The binder covers a mixed surface of helices and loops on a thioesterase II family protein from Paenibacillus. Leucine, phenylalanine and isoleucine side chains make parts of this surface hydrophobic, while other parts are polar or charged. The binder is a nanobody (VHH), which reaches the target with its three variable loops, CDR1 to CDR3, and with some of its framework.

Target sequence: MINTKLFCIPYAGASATIFNKWKRMNKDIGIVPIELKGRGSRMREPLYKTLKEAVDDVYLRIIDQIDAHSEYSLFGHSMGGLIVFELVHRIINEKIKMPQKIFISGCTCPRERENKQVHLLPKELFFNKIFELGGTDALVFENDELTDLFGPILRADYKITEEYVANNHRKIKSDLFILYGDSDMGSKGEKLINWKNETSGHCDFQKFEGGHFFIIDQEAEVLNYINSILVASNSIK

Starting nanobody: QVQLQESGGGLVQAGGSLRLSCAASGSELEGRIVGWYRQAPGKQREFVAISQGDYAKYAGSVKGRFTISRDNAKNTVYLQMNSLEPEDTAVYYCNVFEKNRLYWGQGTQVTVSA

Folding the sequences together gives this model.
């Protein structure tokens, strides 16, 4: 039995519950989903106003679970990938034990991000843009009560993601594992390959079939990949 | 994939009460957005209640009479319906929002007689 934890940060609009099946499917890694403010069990907490607030909150939620005698790793998809990237730098600055592996999924390299303002669009246009990313059923956007509840969460998450400006960080020394969908326009060319510039360690790129939400459509394949990296590493030690 | 099954419907006199259940399998409801909707014959499906965590919102026509709740250990969401009126007669459906998709149960009939 491998005694390692994987802290998992969801994408914009999502609850940590997207990782519940990961916990059931994986007996070799301690999957630790991180719930964000303003959704799920934290529905009554105010939504984040900046990406820094999200990073600070996630830091506080994981810090007591990091100990000197076991390994941990980080996983984040899309917005969660940005949170993981900035969280690693927060960990460096706080001189806390570094994660063994860093998984960043479906996330444009921070320095290659386009200046988009989707979060400012009127409701219908906003949801149309989200629908164009794929993975979301059109019937979701026809349900007013769902969109009135879900929409503010999604818009706030898009706002903090879109207003984020890459910080001038030193290179990370940990290994970096970049997961991407082969049809995801946010993971093409320099948007993808320039992740290599953010670490002096290994930077591995793993392709999956699908678009931005390959994490849902290729869930078993994603988890098998993560296991192959984390289980093999711990078995050698 | 989540699958939902409603139960607890039936025939009840005006002023009576029923408790509907929506049992989920294939996924956990805890932390997810769940809702209740209803459809009377010849009418469009209409909103009844929606919930996430400890938050809940109700249609004006049922507020104060209906309560959504859940039992995470049983992976079940409930709709307690009190002070039922003939206008509450409908097929009641639950739904859940999971991984960017909306999933519906098959419905349970509630009939309120005068």
């Amino acid at each position: 039995m491998i005694n390692t934890k994987l802290f998992c940060i969801p994408y914009a609009g999502a609850s940590a519950t997207i990782f519940n099946k990961w916990k059931r499917m994986n007996k070799d890694i301690g999957i630790v989903p991180i719930e964000l403010k303003g959704r799920g069990s934290r529905m009554r907490e105010p939504l984040y106003k900046t990406l820094k607030e999200a990073v600070d909150d996630v830091y506080l939620r994981i810090i007591d679970q990091i100990d000197a005698h076991s390994e941990y790793s980080l996983f984040g998809h899309s917005m969660g990938g940005l949170i993981v990237f900035e969280l690693v730098h927060r960990i460096i600055n706080e001189k806390i034990k570094m994660p063994q592996k860093i998984f960043i999924s479906g996330c444009t390299c921070p320095r290659e991000r386009e200046n988009k303002q989707v979060h400012l669009l009127p409701k219908e246009l906003f949801f149309n843009k989200i629908f164009e990313l794929g993975g979301t059923d059109a019937l979701v956007f026809e349900n007013d009560e769902l969109t009135d509840l879900f929409g503010p969460i999604l818009r706030a998450d898009y706002k903090i993601t879109e207003e984020y400006v890459a910080n001038n960080h030193r290179k990370i020394k940990s290994d970096l594992f970049i997961l991407y969908g082969d049809s995801d326009m946010g993971s093409k060319g320099e948007k993808l390959i320039n992740w290599k510039n953010e670490t002096s360690g290994h930077c591995d790129f793993q392709k999956f079939e699908g678009g931005h939400f390959f994490i849902i459509d290729q869930e078993a394949e994603v988890l098998n990949y993560i296991n192959s990296i984390l289980v093999a590493s711990n078995s050698i030690k | 994939q989540v699958q939902l099954q409603e139960s607890g419907g039936g025939l009840v006199q005006a002023g009576g009460s029923l408790r509907l259940s929506c049992a989920a399998s294939g996924s956990e409801l805890e932390g997810r957005i769940v809702g209740w909707y209803r459809q009377a014959p010849g009418k469009q499906r209409e909103f009844v209640a929606i919930s996430q965590g400890d938050y809940a919102k109700y249609a004006g026509s049922v507020k104060g009479r209906f309560t959504i709740s859940r039992d995470n250990a049983k992976n079940t969401v409930y709709l307690q319906m009190n002070s039922l009126e003939p206008e509450d007669t409908a097929v009641y459906y639950c739904n859940v929002f999971e991984k960017n998709r909306l999933y519906w149960g098959q419905g349970t009939q509630v009939t309120v007689s005068a």

Residues are numbered sequentially along each chain, not by an antibody scheme. All structures and outcomes here are computed predictions, not measurements, and real binding may differ. Each variant is made from the template, meaning the best design so far, and is compared with it. Edits are always to the binder.

What happens when Ile33 in CDR1 is changed to Asn?

Prediction: The variant scores far below the template. Ile33 rests against the target's Leu146 and Leu149, whereas with Asn the binder cannot be placed reliably. In this template, a polar amide is probably a poor substitute for a hydrocarbon beside those leucines. Ile33 stays.

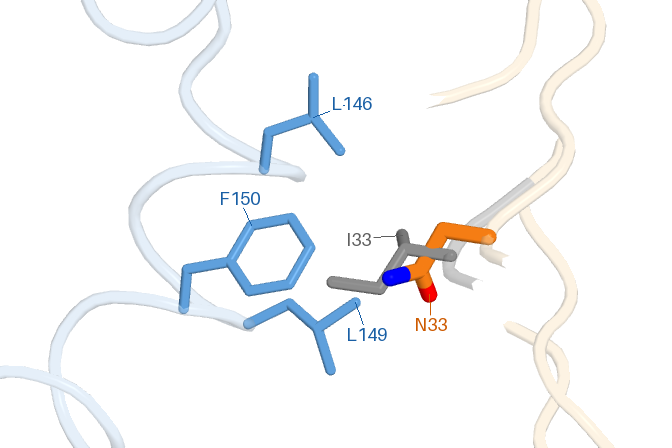
Ile33 to Asn, with the old side chain in gray, the new one in orange, and target Leu146, Leu149 and Phe150 in blue. In every panel, a dashed line is a polar contact in that particular model; the text follows the consensus of the predictions, so the two can differ.

How does the design respond to Gly31 to Asn, also in CDR1?

Prediction: The edit is predicted to strengthen binding. Gly31 only grazes the target's Ser15, Gly40 and Ser41, while Asn31 settles against Gly40 and Ser41. Adding a side chain seems to fill space beside this target loop. Asn31 joins the template.

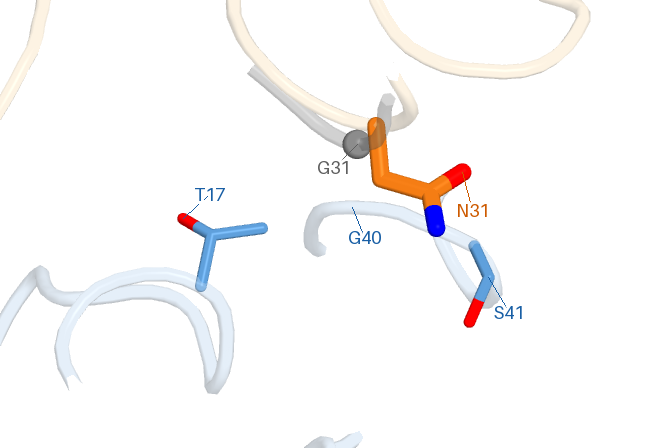
Gly31 to Asn, beside target Thr17, Gly40 and Ser41.

With Asn31 in place, what does Ile33 to Asn do?

Prediction: Predicted binding is greatly reduced. Ile33 still lies against target Leu146 and Leu149 in the template, and replacing it again leaves the binder's position uncertain. Asn31 evidently does not compensate, and the edit is dropped.

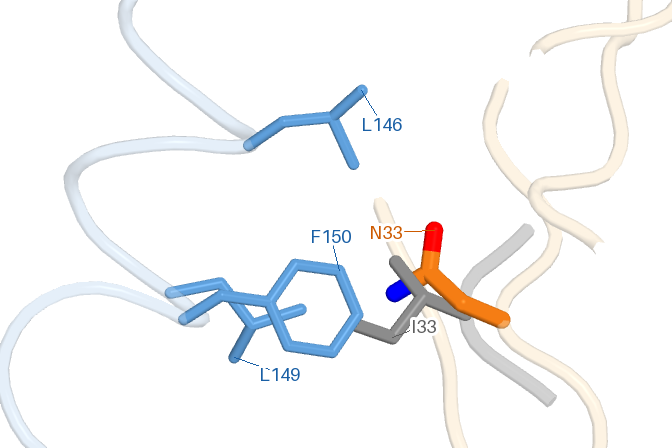
Ile33 to Asn, near target Leu146, Leu149 and Phe150.

What is the effect of Gln52 to Tyr in CDR2?

Prediction: Predicted binding is essentially unchanged. Gln52 already touches the target's Arg39, Gly40 and Met43. Tyr keeps these contacts, reaches Leu149 and forms a hydrogen bond to the Gly40 backbone. The added contacts bring no clear gain, perhaps because Gln already covers this loop well. The template keeps Gln52.

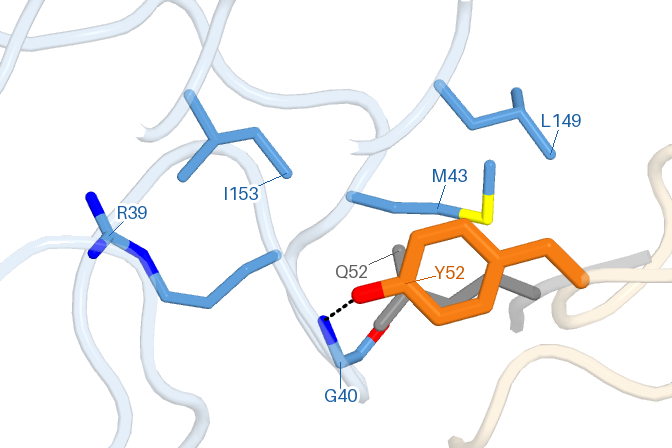
Gln52 to Tyr, with target Arg39, Gly40, Met43 and Leu149.

What follows from combining Gly26 to Phe in CDR1 with Lys99 to Arg and Arg101 to Ser in CDR3?

Prediction: This variant scores about level with the template. Positions 26 and 101 hardly meet the target before or after. Like Lys, Arg99 lies against target Ile18 and Ile216 and forms a salt bridge with Glu219. It adds a hydrogen bond to the Ile18 backbone but sits near the target's positive Lys21. These effects may cancel, though the combination cannot separate the edits. None is kept.

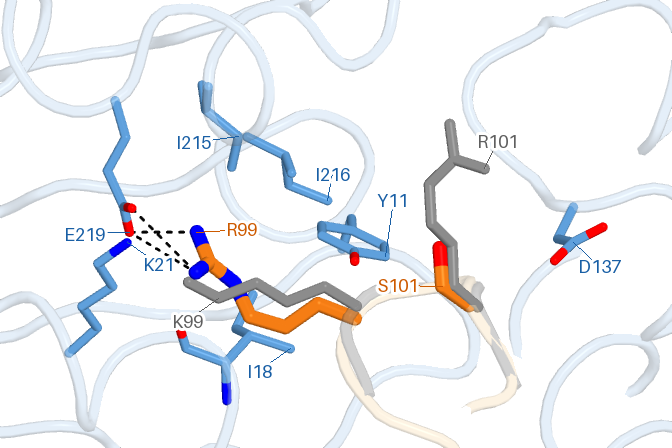
Lys99 to Arg and Arg101 to Ser, with target Ile18, Lys21, Asp137, Ile216 and Glu219.

How does Ser27 to Glu in CDR1 compare with the template?

Prediction: It scores above the template. Ser27 scarcely reaches the target's Arg24, but the longer, negatively charged Glu forms a salt bridge with it. That pairing is the likely source of the gain, which comes even though binder Asp54 stops packing against target Arg44. Glu27 is carried forward.

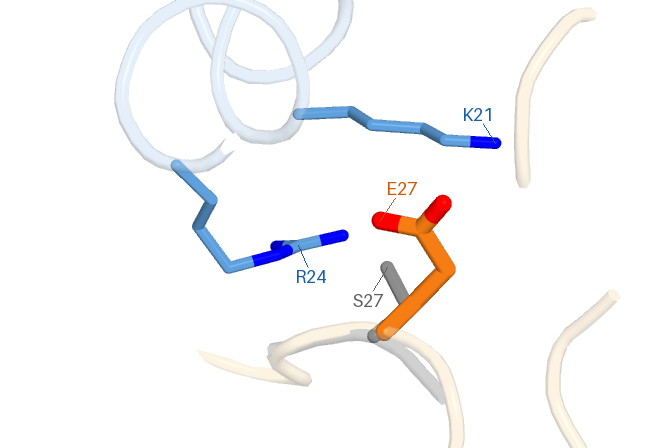
Ser27 to Glu, beside target Lys21 and Arg24.

What does Arg32 to Leu in CDR1 change?

Prediction: The edit makes little difference to predicted binding. Arg32 touches the target's Thr17 and hydrogen-bonds to its backbone. Leu keeps the contact without the bond, suggesting that neither the bond nor the positive charge contributes much. Arg32 remains.

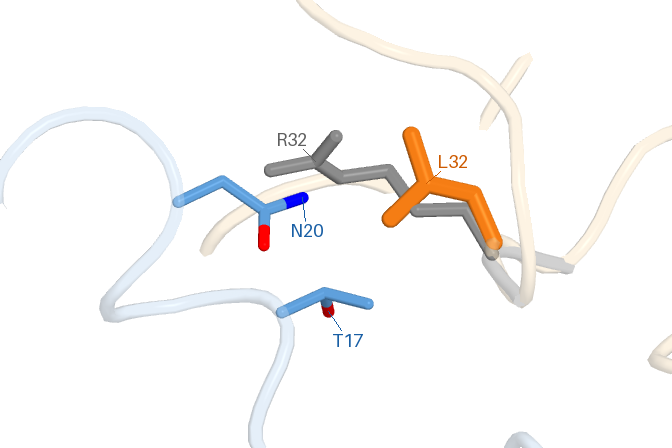
Arg32 to Leu, near target Thr17 and Asn20.

What happens with Asn100 to Tyr in CDR3?

Prediction: Binding is predicted to weaken. Asn100 nestles against target Tyr11 and Thr136, hydrogen-bonds to Tyr11 and pairs backbone to backbone with Asp137. Tyr100 contacts the target's Tyr11, Phe150, Leu154 and Phe213 and bonds to the Ala12 backbone, while binder Arg101 gains a bond to the backbone of target Gly135. The original hydrogen bonds are lost, however, and they appear to be worth more than the ring's wider reach. Asn100 is retained.

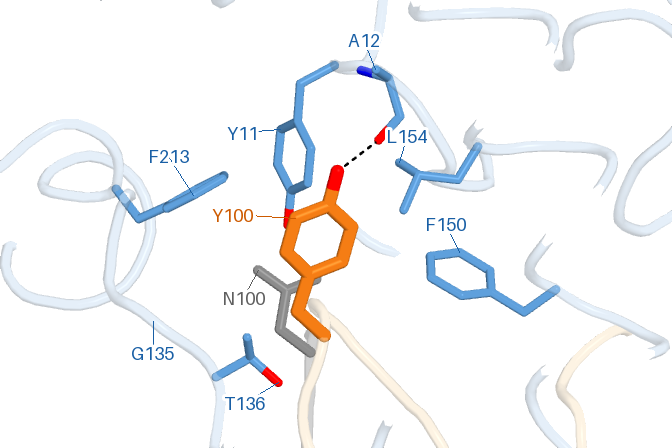
Asn100 to Tyr, among target Tyr11, Ala12, Thr136, Phe150, Leu154 and Phe213.

How does Phe97 to Val in CDR3 fare?

Prediction: The variant scores below the template. The Phe97 ring spans target Val140, Leu146 and Phe150, but Val reaches only Leu146. Binder Ile33, Asn100 and Leu102 also lose some packing, although Asp54 regains packing with target Arg44 and Asn100 bonds to target Thr136. Val is hydrophobic but probably too small for this patch, and Phe97 stays.

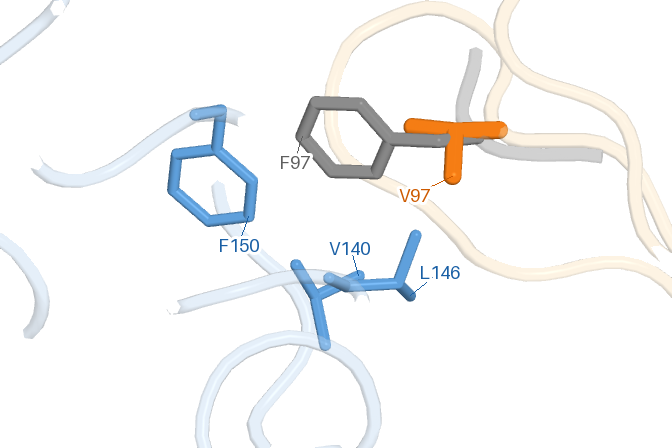
Phe97 to Val, with target Val140, Leu146 and Phe150.

What results from Arg32 to Leu in CDR1, Ile50 to Trp in CDR2 and Leu102 to Asp in CDR3 together?

Prediction: Predicted binding falls sharply, and no dependable arrangement of the complex emerges. In the template, Ile50 contacts target Glu145, Leu146 and Leu149, and Leu102 contacts target Val140 and Leu146. Since Leu32 alone is neutral, suspicion falls on Trp crowding the helix or Asp bringing charge to a hydrophobic surface, but neither can be singled out. All are discarded.

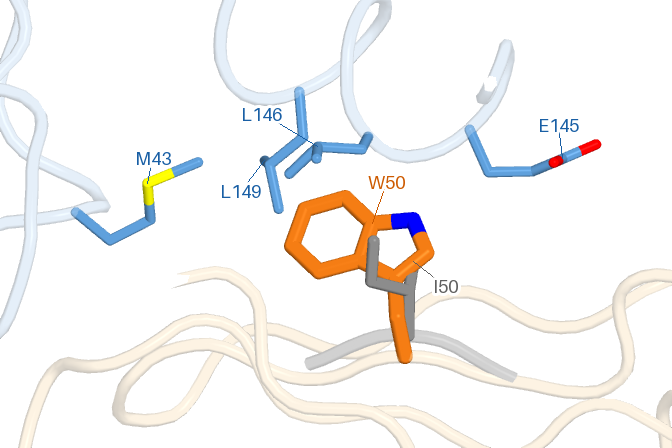
Ile50 to Trp, overlaid on the template's pose, with target Met43, Glu145, Leu146 and Leu149.

What does Ile50 to Leu do on its own?

Prediction: This edit is predicted to weaken binding. Leu50 keeps the contact with target Glu145 but loses Leu146 and Leu149, and a hydrogen bond gained between binder Glu28 and target Asn20 does not make up the difference. Ile and Leu are the same size, so the position of the branch probably matters. The template keeps Ile50.

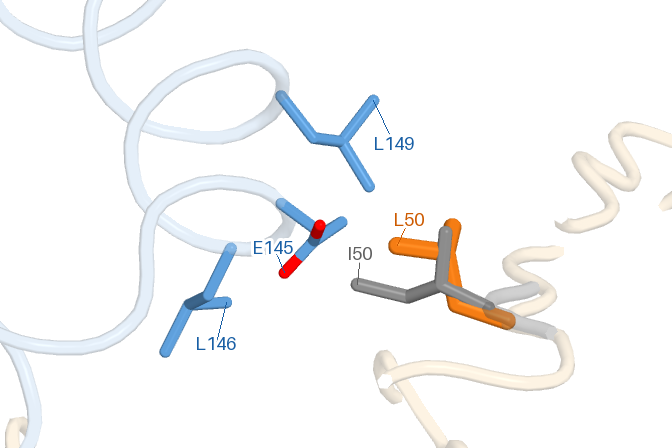
Ile50 to Leu, beside target Glu145, Leu146 and Leu149.

What is the outcome of Lys99 to Val in CDR3?

Prediction: The variant scores far below the template. Val still touches target Ile18 and Ile216 and adds Tyr11, but the salt bridge to Glu219 disappears, and binder Asn100 no longer packs against Tyr11. A new salt bridge from binder Arg101 to target Asp217 and contact from binder Leu102 to target Leu139 do not compensate. Given that the variant containing Arg99 holds level, this site seems to favor a long, positive side chain. Lys99 remains.

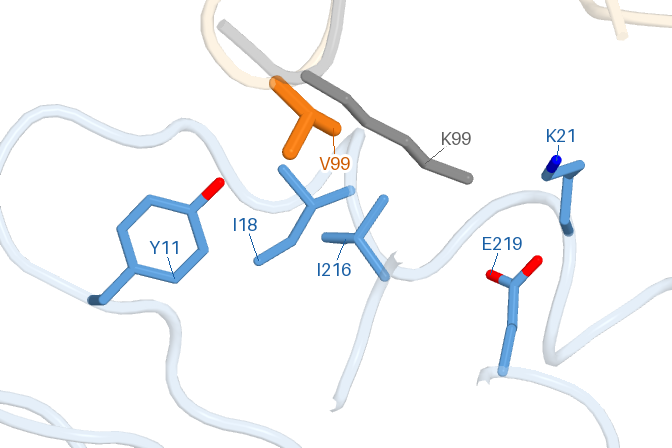
Lys99 to Val, with target Tyr11, Ile18, Ile216 and Glu219.

Now that the template carries Glu27, how does Gln52 to Tyr fare?

Prediction: Predicted binding is improved. In this template Gln52 rests only against target Gly40. Tyr extends the contact to Arg39 and Met43 and hydrogen-bonds to the Gly40 backbone, while binder Glu28 gains a bond to target Asn20. The ring may help now because it has more uncovered surface to reach than before. Tyr52 enters the template.

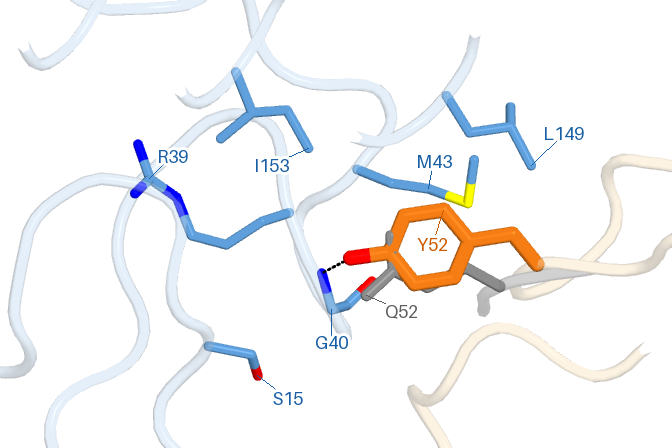
Gln52 to Tyr, near target Ser15, Arg39, Gly40, Met43 and Leu149.

With Glu27, Asn31 and Tyr52 present, what comes of Ile33 to Asn?

Prediction: The edit is predicted to weaken binding greatly. It removes the side chain lying against target Leu146 and Leu149, and again the binder has no trustworthy placement. This template, too, seems to depend on that hydrophobic contact, and it keeps Ile33.

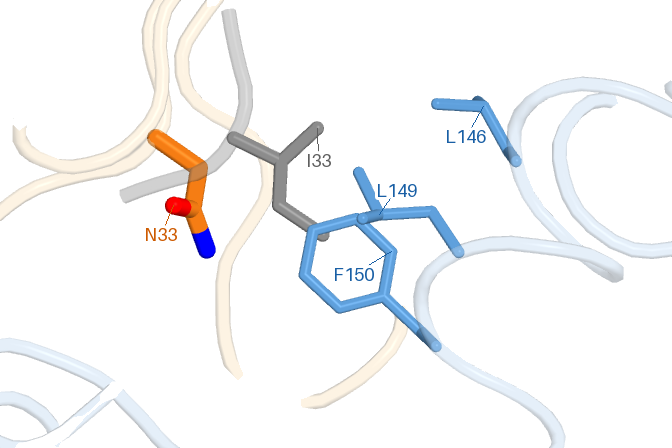
Ile33 to Asn, shown with target Leu146, Leu149 and Phe150.

What happens when Arg32 to Leu and Ile33 to Val in CDR1 accompany Tyr52 to Glu in CDR2?

Prediction: The combination scores far below the template. Leu32 touches target Thr17 without Arg's hydrogen bond, and Val33 keeps target Leu149 while trading Leu146 for Phe150. Glu52 retains the contact and bond with target Gly40 but gives up Arg39 and Met43. Binder Glu28 also loses its links to target Asn20 and Arg24, and binder Asn31 leaves Gly40. Reduced packing may contribute, but no single edit can be blamed, and none is kept.

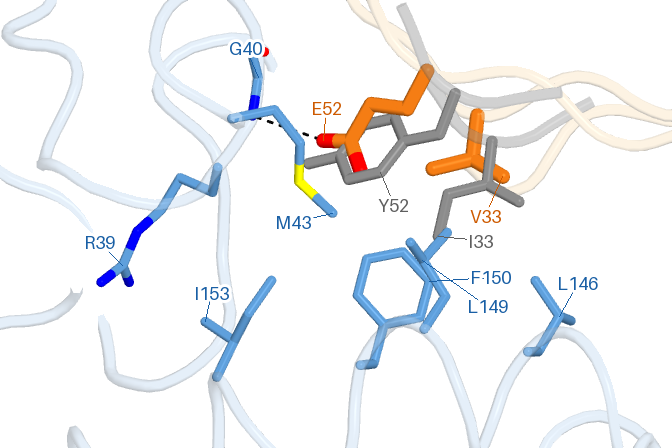
Tyr52 to Glu and Ile33 to Val, with target Arg39, Gly40, Met43, Leu146, Leu149 and Phe150.

What is the joint effect of Glu28 to Asp, Arg32 to Ala and Ile33 to Asn, all in CDR1?

Prediction: Together they are predicted to strengthen binding, and all are kept. Glu28 has a hydrogen bond to target Asn20 and a salt bridge to Arg24, whereas Asp28 rests against Asn20 and bonds to it through its own backbone. Ala32 only brushes target Thr17, and Asn33 meets target Phe150 in place of Leu146 and Leu149.

Elsewhere, the backbone of binder Glu30 bonds to Asn20, and binder Tyr37 packs against target Asn143. Binder Gly26 and Glu27 lose Arg24, Glu27 approaches the target's like-charged Glu219, and Asn31 loses target Gly40. These mixed contacts do not readily explain the gain. CDR1 may rearrange to accommodate Asn33, which scores so poorly alone, but the credit belongs to the set.

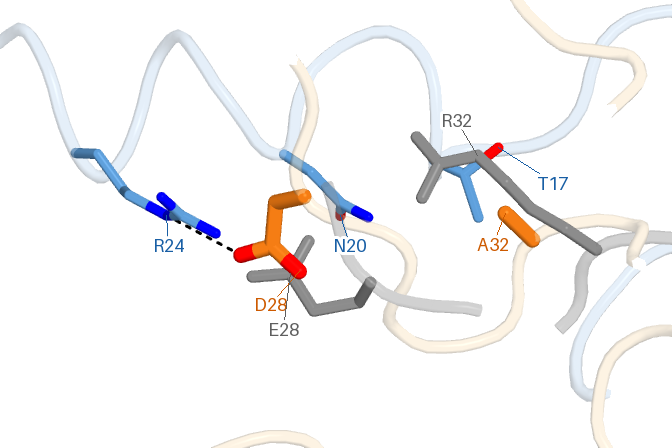
Glu28 to Asp and Arg32 to Ala, beside target Thr17, Asn20 and Arg24.

This variant is the best design overall, scoring far above the starting nanobody with a confidently modelled interface. It carries Ser27 to Glu, Glu28 to Asp, Gly31 to Asn, Arg32 to Ala, Ile33 to Asn and Gln52 to Tyr.

Final sequence: QVQLQESGGGLVQAGGSLRLSCAASGEDLENANVGWYRQAPGKQREFVAISYGDYAKYAGSVKGRFTISRDNAKNTVYLQMNSLEPEDTAVYYCNVFEKNRLYWGQGTQVTVSA

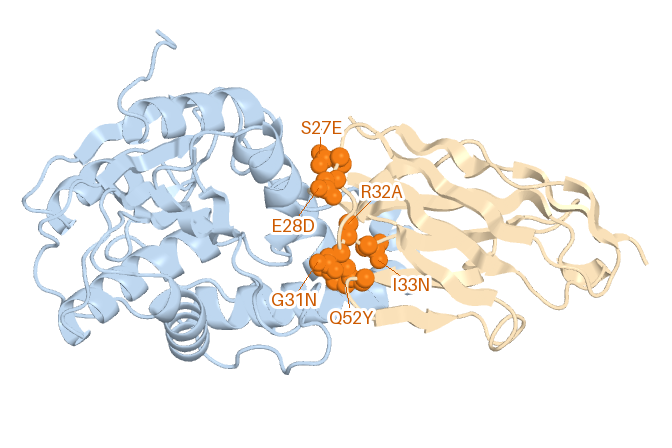
The whole final complex, with the target in pale blue, the binder in pale orange and side chains that differ from the start as orange spheres.

The predictions favor a binder that covers the target's hydrophobic Val140, Leu146, Leu149 and Phe150 with well-fitting side chains: a large aromatic ring at binder position 97, Ile at 50 and probably a hydrophobic residue at 102. In CDR3 they also favor a long, positive side chain at 99 to reach target Glu219, and a compact, polar Asn at 100, bonded to target Tyr11 and Asp137. Tyr at 52 suits the target loop around Gly40, though its benefit depends on the template. The binder's Tyr37, Phe47, Tyr55, Lys57 and Glu98 also make contacts, but no variant tests them.

The edits to avoid, by these predictions, are shrinking Phe97, reshaping Ile50, making position 99 short and neutral, and putting a bulky ring at 100. CDR1 is best judged as a whole. Asn31 and Glu27 each help when introduced, yet the contacts they bring later fade, and polar Asn33 is favored only in the company of Asp28 and Ala32, with the loop's backbone bonded to target Asn20.